The target was a carrier domain-containing protein from Pseudomonas: MTGNLIEQKIRHFFIEDMVKDNVRNAASTDELDLDSLDQTELRVFLDEDFGIKFSELPDIDPFTTIEEIVEFIQKHSRIETV

The starting binder was an antibody Fv, numbered sequentially along each chain: VH: QVQLQQWGAGLLKPSETLSLTCAVYGGSFRNVVWSWIRQPPGKGLEWIGEILGSEITNYNPSLKSRVTMSVDTSKNQFSLKVSSVTAADTAVYFCARAEIRGVGSDVWGKGTTVTVSS VL: QSVLTQPPSASGTPGQRVSISCSGSSSNIYSKYVWWYQQLPGTAPKLLIFLNDERPSGVPDRFSGSKSGTSASLAISGLRSEDEADYYCAADDNTNKEDVFGTGTKVTVL

In silico complex, binder last:
Amino acid sequence: MTGNLIEQKIRHFFIEDMVKDNVRNAASTDELDLDSLDQTELRVFLDEDFGIKFSELPDIDPFTTIEEIVEFIQKHSRIETV
Amino acid sequence: QVQLQQWGAGLLKPSETLSLTCAVYGGSFRNVVWSWIRQPPGKGLEWIGEILGSEITNYNPSLKSRVTMSVDTSKNQFSLKVSSVTAADTAVYFCARAEIRGVGSDVWGKGTTVTVSS
Amino acid sequence: QSVLTQPPSASGTPGQRVSISCSGSSSNIYSKYVWWYQQLPGTAPKLLIFLNDERPSGVPDRFSGSKSGTSASLAISGLRSEDEADYYCAADDNTNKEDVFGTGTKVTVL
């Protein structure tokens, strides 16, 4: 039960670090329109802050919503506990 | 193995401030979610609040005006304050810890019984 | 304030399968992962299931979770006397950015 805090951490990343001010008013289900550079920066963030190594995963589709990113984090940050 | 030890005053008068502390042993402190949960006698679990890294907090809306949580990373401690207590705040209070990296590793304290006299 | 509704009790004889429902809404179970906790009498809750259907290390595989729509279910197969406990579902709720617990189910082994 960490999804709400993870979402707030993701929103902070988009707003403060990537300067995507439109995220302030976006619903978690809204499409974010992330370009390829944005997707690369997001993957770096996920590795640094959540320990998610994309080199160890199958090909992952580009992320489109905050909800999708949060669910992905919760699913894959468990890699080391099993 | 991560363990939680919790303490605080167990008997309060109405209008006093409840203050509880939870200490963490044997665990990492980066990207950790700290939570307080309470359970009134014979009743279910009620979430009080959670905090991530001393930065991001969410509180139960019905308690928000009376609740403060804080983290002291130098002591590996997590604290709860509930102001203006009444008999309705009588419960067992649990602290809990979860790592964002390693979901499914929740650890709970043994609980602290708090009684608010009438 | 959101609530996850569970039956107040469930029972079975040793070896039977018992299922516990957890009814939520579009702001929680529909789009959020479900967690299950076991609380033995006089003890703190223990994580039993996470991410709808995953088990922590040390939880036997006779405990299983599932989710469909706005509802989740915990199943206990091969019921044993030590399974007599209270069981709680839990999920994030997006309406008020809160975590919500289910109302709890007391499992009795007959």

All structures and binding effects described here were computed, and nothing was measured.

The first design carried L:V100→Y in CDR-L3 (H: and L: mark the binder's heavy and light chains, and target residues have no prefix). The valine had only grazed M1. The mutation was predicted to be deleterious, so the parent sequence, meaning the best design so far, stayed unchanged. No reliable binding geometry emerged, perhaps because the ring did not fit within the loop.

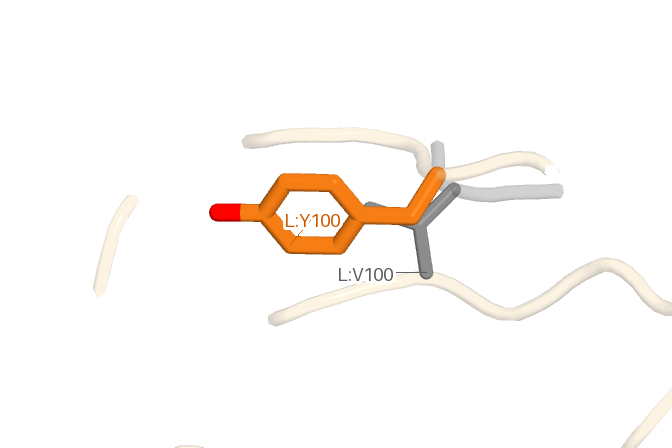
L:V100→Y, with the old side chain gray and the new one orange; target residues, blue in close-ups, are too distant to appear here. The close-ups each come from a single predicted structure, whose polar contacts are dashed; the text follows the consensus of the predictions, so the two can differ.

L:N94→R replaced a CDR-L3 asparagine that brushed N4, E7 and S28. This was a better predicted binder and became the parent sequence. The arginine formed salt bridges with E7 and E67 and hydrogen bonded to N4 and the G3 backbone. Its length and positive charge probably let it engage acidic residues that asparagine could hardly reach. Nearby, L:D92 traded packing against G3 and N4 for a hydrogen bond to Q74.

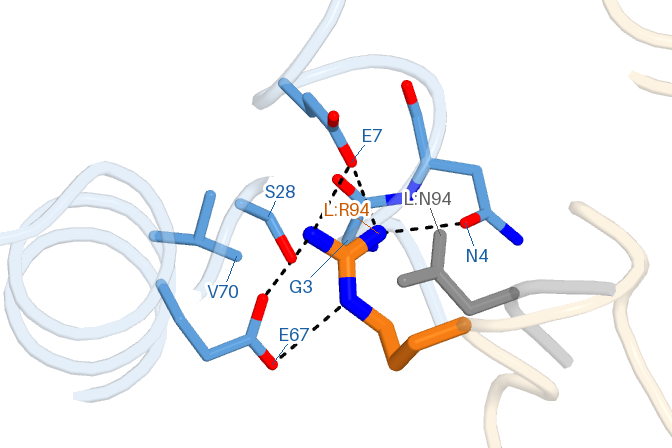
L:N94→R with target residues G3, N4, E7 and E67.

L:D92→F, in the same loop, changed an aspartate that lay against M1 and hydrogen bonded to Q74 and the G3 backbone. It was predicted to be strongly deleterious and was dropped. The complex could not be modelled with confidence, but phenylalanine plausibly crowded the site while offering no side-chain hydrogen bonds.

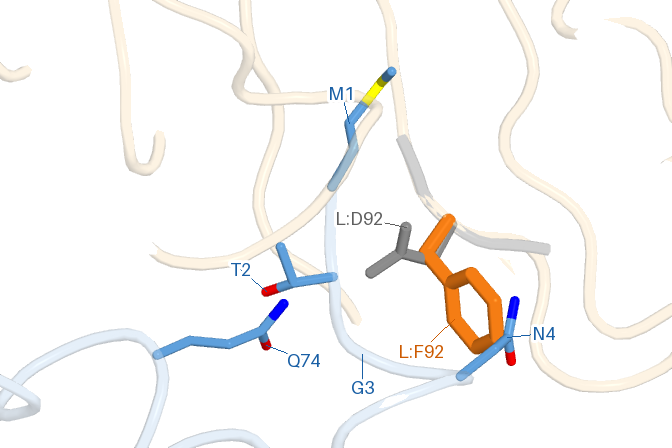
L:D92→F laid onto the parent's pose, near M1, G3 and Q74.

The next design combined H:S105→L in CDR-H3 with L:I29→H in CDR-L1. Neither original residue had steady contact with the target. The pair was predicted to be beneficial, and both were carried forward. The leucine packed against M1 and the histidine hydrogen bonded to E67, while H:I100 gained a backbone hydrogen bond to T2 and H:R101 let go of K75. A nonpolar partner for methionine and a donor for glutamate both made chemical sense, so either could have contributed.

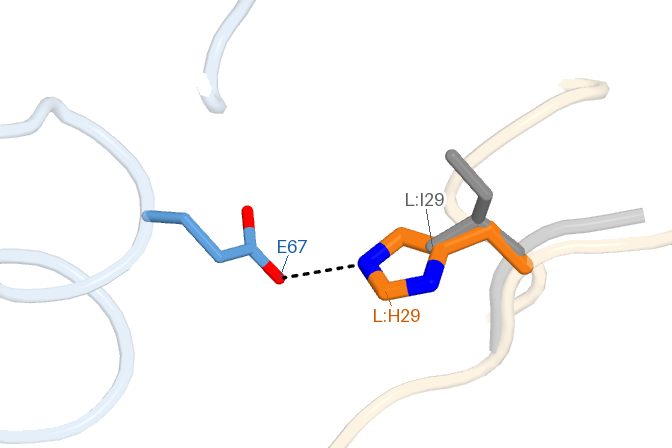
L:I29→H beside target residue E67.

L:D92→F was then paired with L:R94→E. The aspartate had bonded to Q74 and the backbone of M1 and G3, and the arginine had paired with E7 and E67. The result was a far poorer predicted binder, with no dependable pose, and was discarded. Glutamate might have been repelled by the acidic patch, but the phenylalanine had already caused a large loss alone.

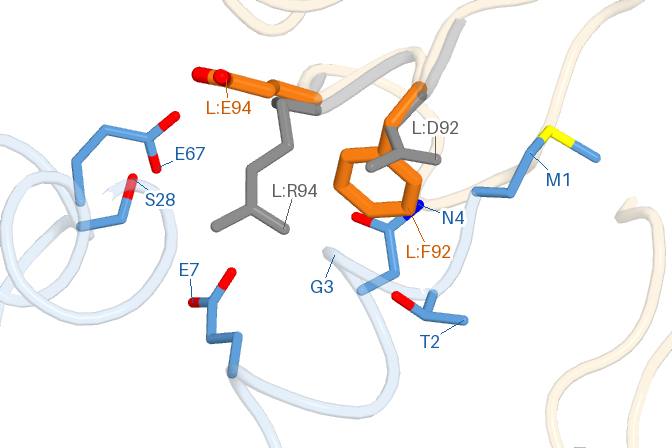
L:R94→E and L:D92→F laid onto the parent's pose, near M1, G3, E7 and E67.

H:I51→T in CDR-H2 came with L:Y33→W in CDR-L1. The isoleucine had skimmed L5, and the tyrosine had rested on E71 and Q74. Together they were predicted to be neutral, and the parent sequence stood. Tryptophan kept that packing, reached K75 and hydrogen bonded to the E71 backbone, whereas threonine made no lasting contact. Gains, including a salt bridge from H:E55 to K9, may have been offset by losses such as H:L105 leaving M1.

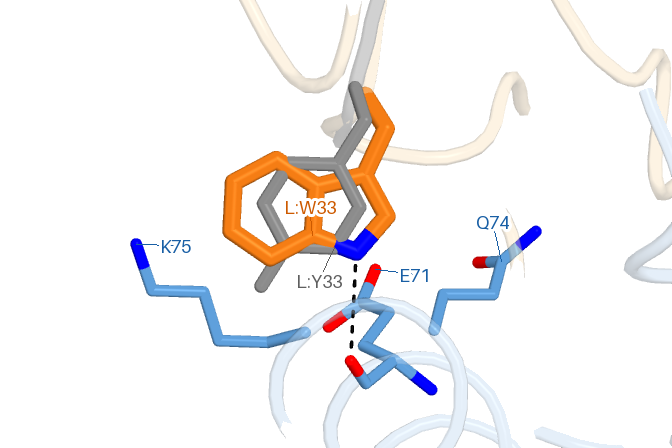
L:Y33→W with E71, Q74 and K75.

L:D92→Q and L:D99→T altered CDR-L3 aspartates that both touched M1, the former also bonding to G3 and Q74. Predicted binding was much poorer, and neither was kept. No trustworthy pose was available to explain it, though removing short, acidic side chains around the target's N-terminus was a plausible cause.

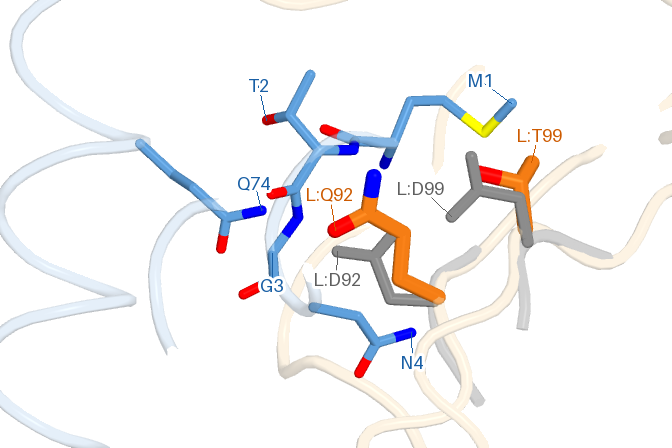
L:D92→Q and L:D99→T laid onto the parent's pose, near M1, G3, N4 and Q74.

Another design made H:R101→S and L:R94→I. The CDR-H3 arginine had lain against S77, close to the like-charged R78, while the CDR-L3 arginine had bonded to G3, N4, E7 and E67. The combination was predicted to be beneficial and became the parent sequence. Serine kept the S77 contact and made a backbone hydrogen bond to T2, which H:I100 lost. Isoleucine touched the target only lightly, and L:K97 also lost its salt bridge to E7. Relief of repulsion near R78 may have outweighed the lost charge pairs, although neither mutation was tried alone.

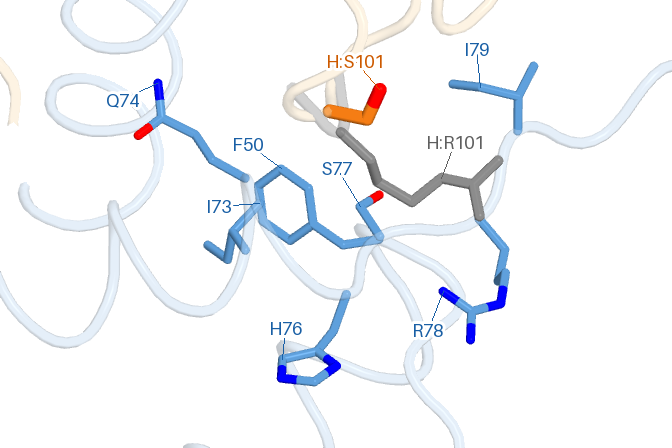
H:R101→S with F50, Q74, S77 and R78.

H:V33→L and H:N58→F enlarged a CDR-H1 valine that contacted T2 and L5 and a CDR-H2 asparagine that grazed N4, L5 and Q8. This far poorer predicted binder was set aside. Leucine retained the valine's partners and phenylalanine packed against the asparagine's, yet H:E50 lost L5, H:L52 lost K9, and H:T57 lost its backbone hydrogen bond to Q8. The extra bulk seemed to displace CDR-H2 along the target's first helix.

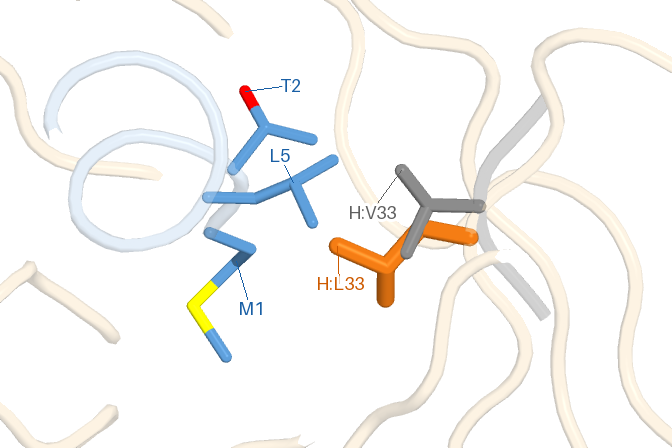
H:V33→L with M1, T2 and L5.

H:A98→G accompanied L:D93→N. The CDR-H3 alanine had scarcely reached T2, and the aspartate had made a backbone hydrogen bond to N4. The predicted effect was neutral, so neither was adopted. Glycine made no steady contact and asparagine preserved the bond, suggesting that neither original side chain contributed much.

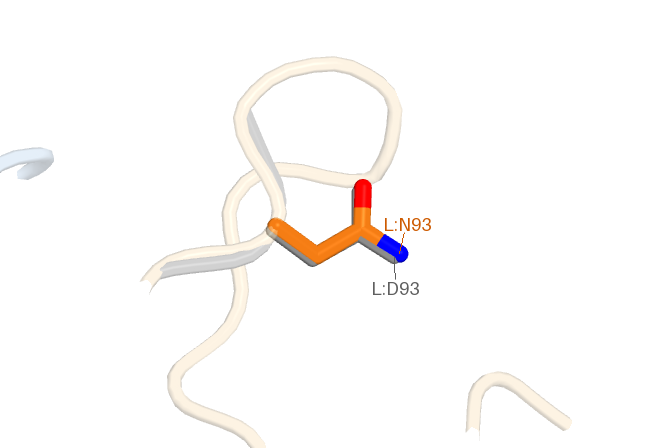
L:D93→N, with no target residue near enough to draw.

L:L51→Q and L:D99→N changed a CDR-L2 leucine lying across Q74 and K75 and an aspartate next to M1. They were predicted to be strongly deleterious and were dropped. Glutamine hydrogen bonded to the Q74 backbone and asparagine to that of M1, but the leucine's packing disappeared, as did the backbone bonds from H:S101 to T2 and H:G102 to Q74. The new polar contacts apparently did not repay those losses.

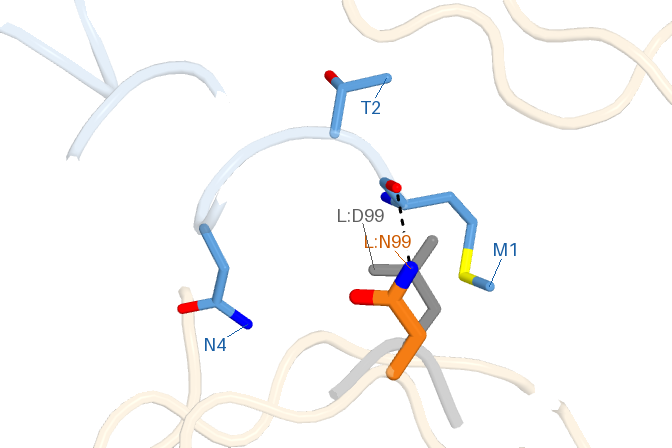
L:D99→N with M1, T2 and N4.

H:L52→I, at a CDR-H2 residue touching K9, was combined with L:D99→L at the same M1-facing aspartate. Predicted binding fell sharply, leaving the parent sequence in place. Isoleucine contacted L5 instead of K9. The new leucine still met M1, but H:L105 and L:F101 no longer did, and L:E98 lost its backbone bond to N4. Disturbed packing around the methionine was a likely cause, with either mutation possibly responsible.

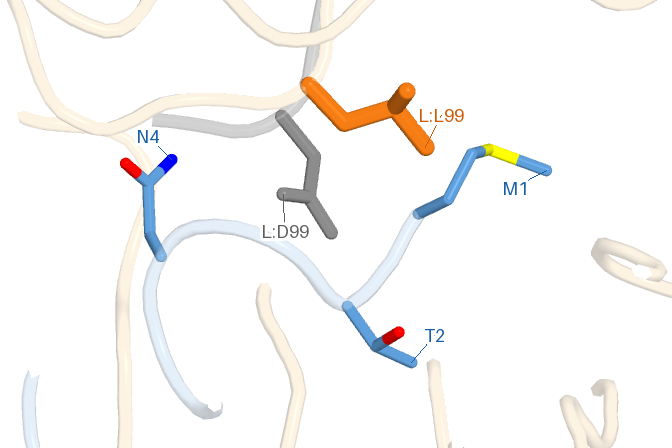
L:D99→L with M1, T2 and N4.

H:G102→R added a side chain where the CDR-H3 backbone had hydrogen bonded to the backbone of Q74. It gave a poorer predicted binder and was not retained. The arginine merely brushed S77, and both the Q74 bond and the bond from H:S101 to T2 vanished. Glycine probably allowed a close approach or loop shape that a large residue could not.

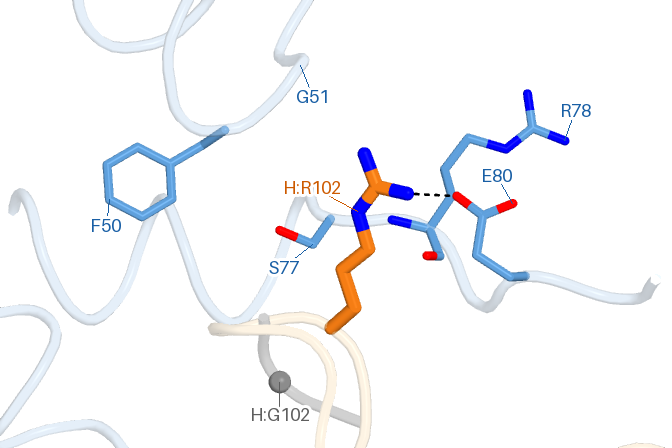
H:G102→R, with the old binder laid onto the new pose, near F50, S77 and R78.

H:E50→M and H:I51→K changed CDR-H2 neighbours, of which the glutamate packed against L5 and the isoleucine hardly met it. The pair was predicted to be deleterious and was discarded. Methionine reached both M1 and L5, while lysine found no stable partner. H:L105 lost M1, and backbone bonds to Q8 and N4 disappeared, so the added contact may have come at the expense of the surrounding fit.

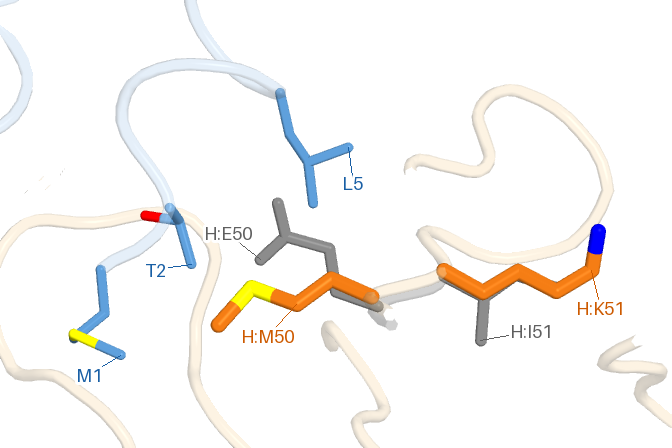
H:E50→M and H:I51→K with M1, T2 and L5.

L:K97→G removed a CDR-L3 side chain that by now only skimmed N4. This was predicted to be neutral and was not carried forward. Glycine stayed just as marginal, while L:I94 gained packing against E67 and L:D93 lost its bond to N4. Having already lost its salt bridge, the lysine presumably had little left to contribute.

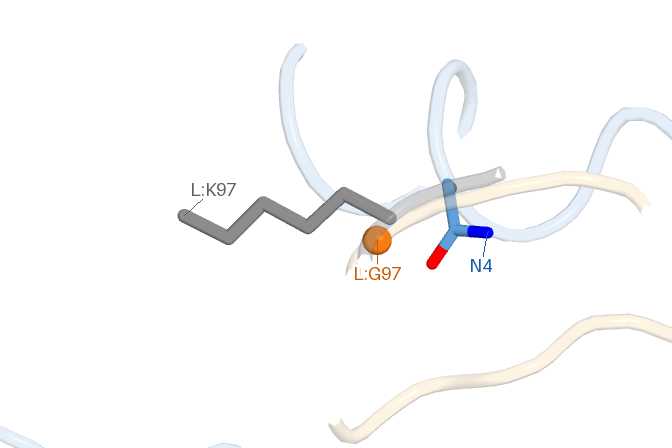
L:K97→G beside N4.

H:E50→L and H:G102→H replaced the glutamate against L5 and the glycine bonded to Q74. The design was a much poorer predicted binder and was rejected. Its placement was too uncertain for contacts to be read. Crowding at the glycine would fit the earlier arginine result, but the leucine could also have mattered.

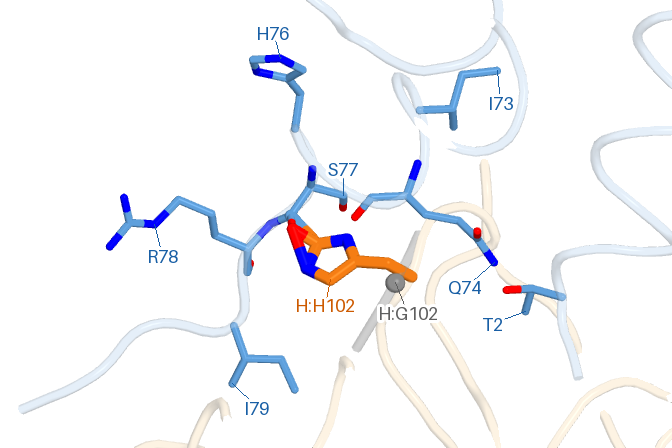
H:G102→H with T2, Q74, S77 and R78.

L:D92→A trimmed the aspartate that bonded to M1, G3 and Q74. The mutation was predicted to be strongly deleterious and was dropped. Alanine managed only a glancing contact with N4. Since a small replacement failed as a large one had, the carboxylate's hydrogen bonds probably mattered beyond any question of crowding.

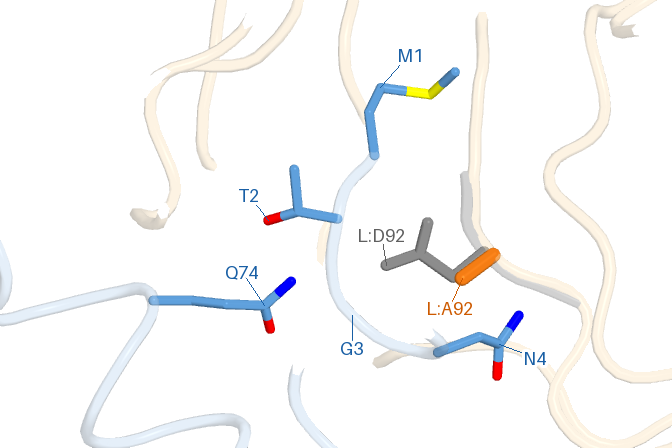
L:D92→A with M1, G3, N4 and Q74.

H:E99→V exchanged a CDR-H3 glutamate that leaned on I79. The prediction was neutral, and the parent sequence was kept. Valine had no persistent target contact, which suggested that the I79 contact was dispensable.

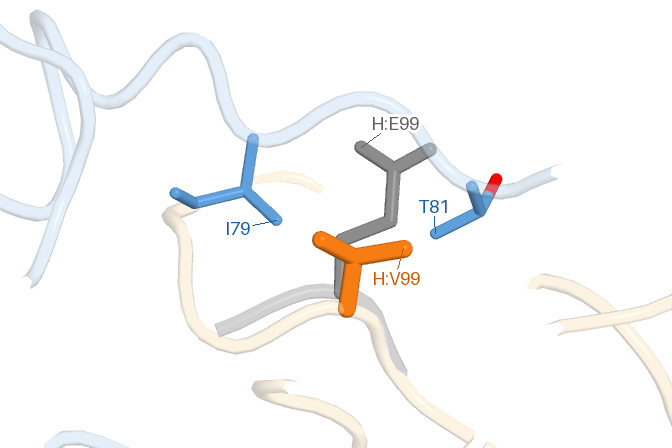
H:E99→V with I79 and T81.

The best design overall, a far better predicted binder than the start, carried H:R101→S, H:S105→L, L:I29→H and L:N94→I (by way of arginine): VH: QVQLQQWGAGLLKPSETLSLTCAVYGGSFRNVVWSWIRQPPGKGLEWIGEILGSEITNYNPSLKSRVTMSVDTSKNQFSLKVSSVTAADTAVYFCARAEISGVGLDVWGKGTTVTVSS VL: QSVLTQPPSASGTPGQRVSISCSGSSSNHYSKYVWWYQQLPGTAPKLLIFLNDERPSGVPDRFSGSKSGTSASLAISGLRSEDEADYYCAADDITNKEDVFGTGTKVTVL

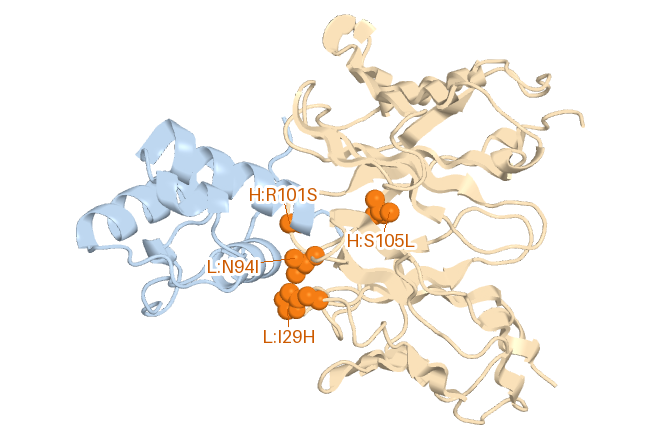
The whole final complex, with the target pale blue, the binder pale orange and side chains that differ from the start as orange spheres.

Taken together, the predictions favored a binder that enclosed the target's N-terminus. The clearest requirement was aspartate at L:92, bonding to Q74 and the backbone of M1 and G3. Around M1, the favored arrangement used the nonpolar L:W35, L:F101 and H:L105 along with L:D99. Every design replacing L:D99 was a far poorer predicted binder, though each carried another mutation.

Along the target's E67 to K75 stretch, the predictions favored a hydrogen-bonding residue at L:29, an aromatic at L:33, leucine at L:51 and glycine at H:102, with a small, uncharged residue at H:101 near R78. Of these, only the glycine was tested in isolation. Arginine at L:94 improved on asparagine, but its salt bridges were not essential.

The changes to avoid were any of the tested replacements of L:D92, large residues at H:102 or L:100 and, on the evidence of paired mutations, repacking H:33, H:50, H:52 and H:58 against the helix bearing L5. New local contacts often accompanied poorer predicted binding when existing backbone hydrogen bonds or the packing around M1 were lost.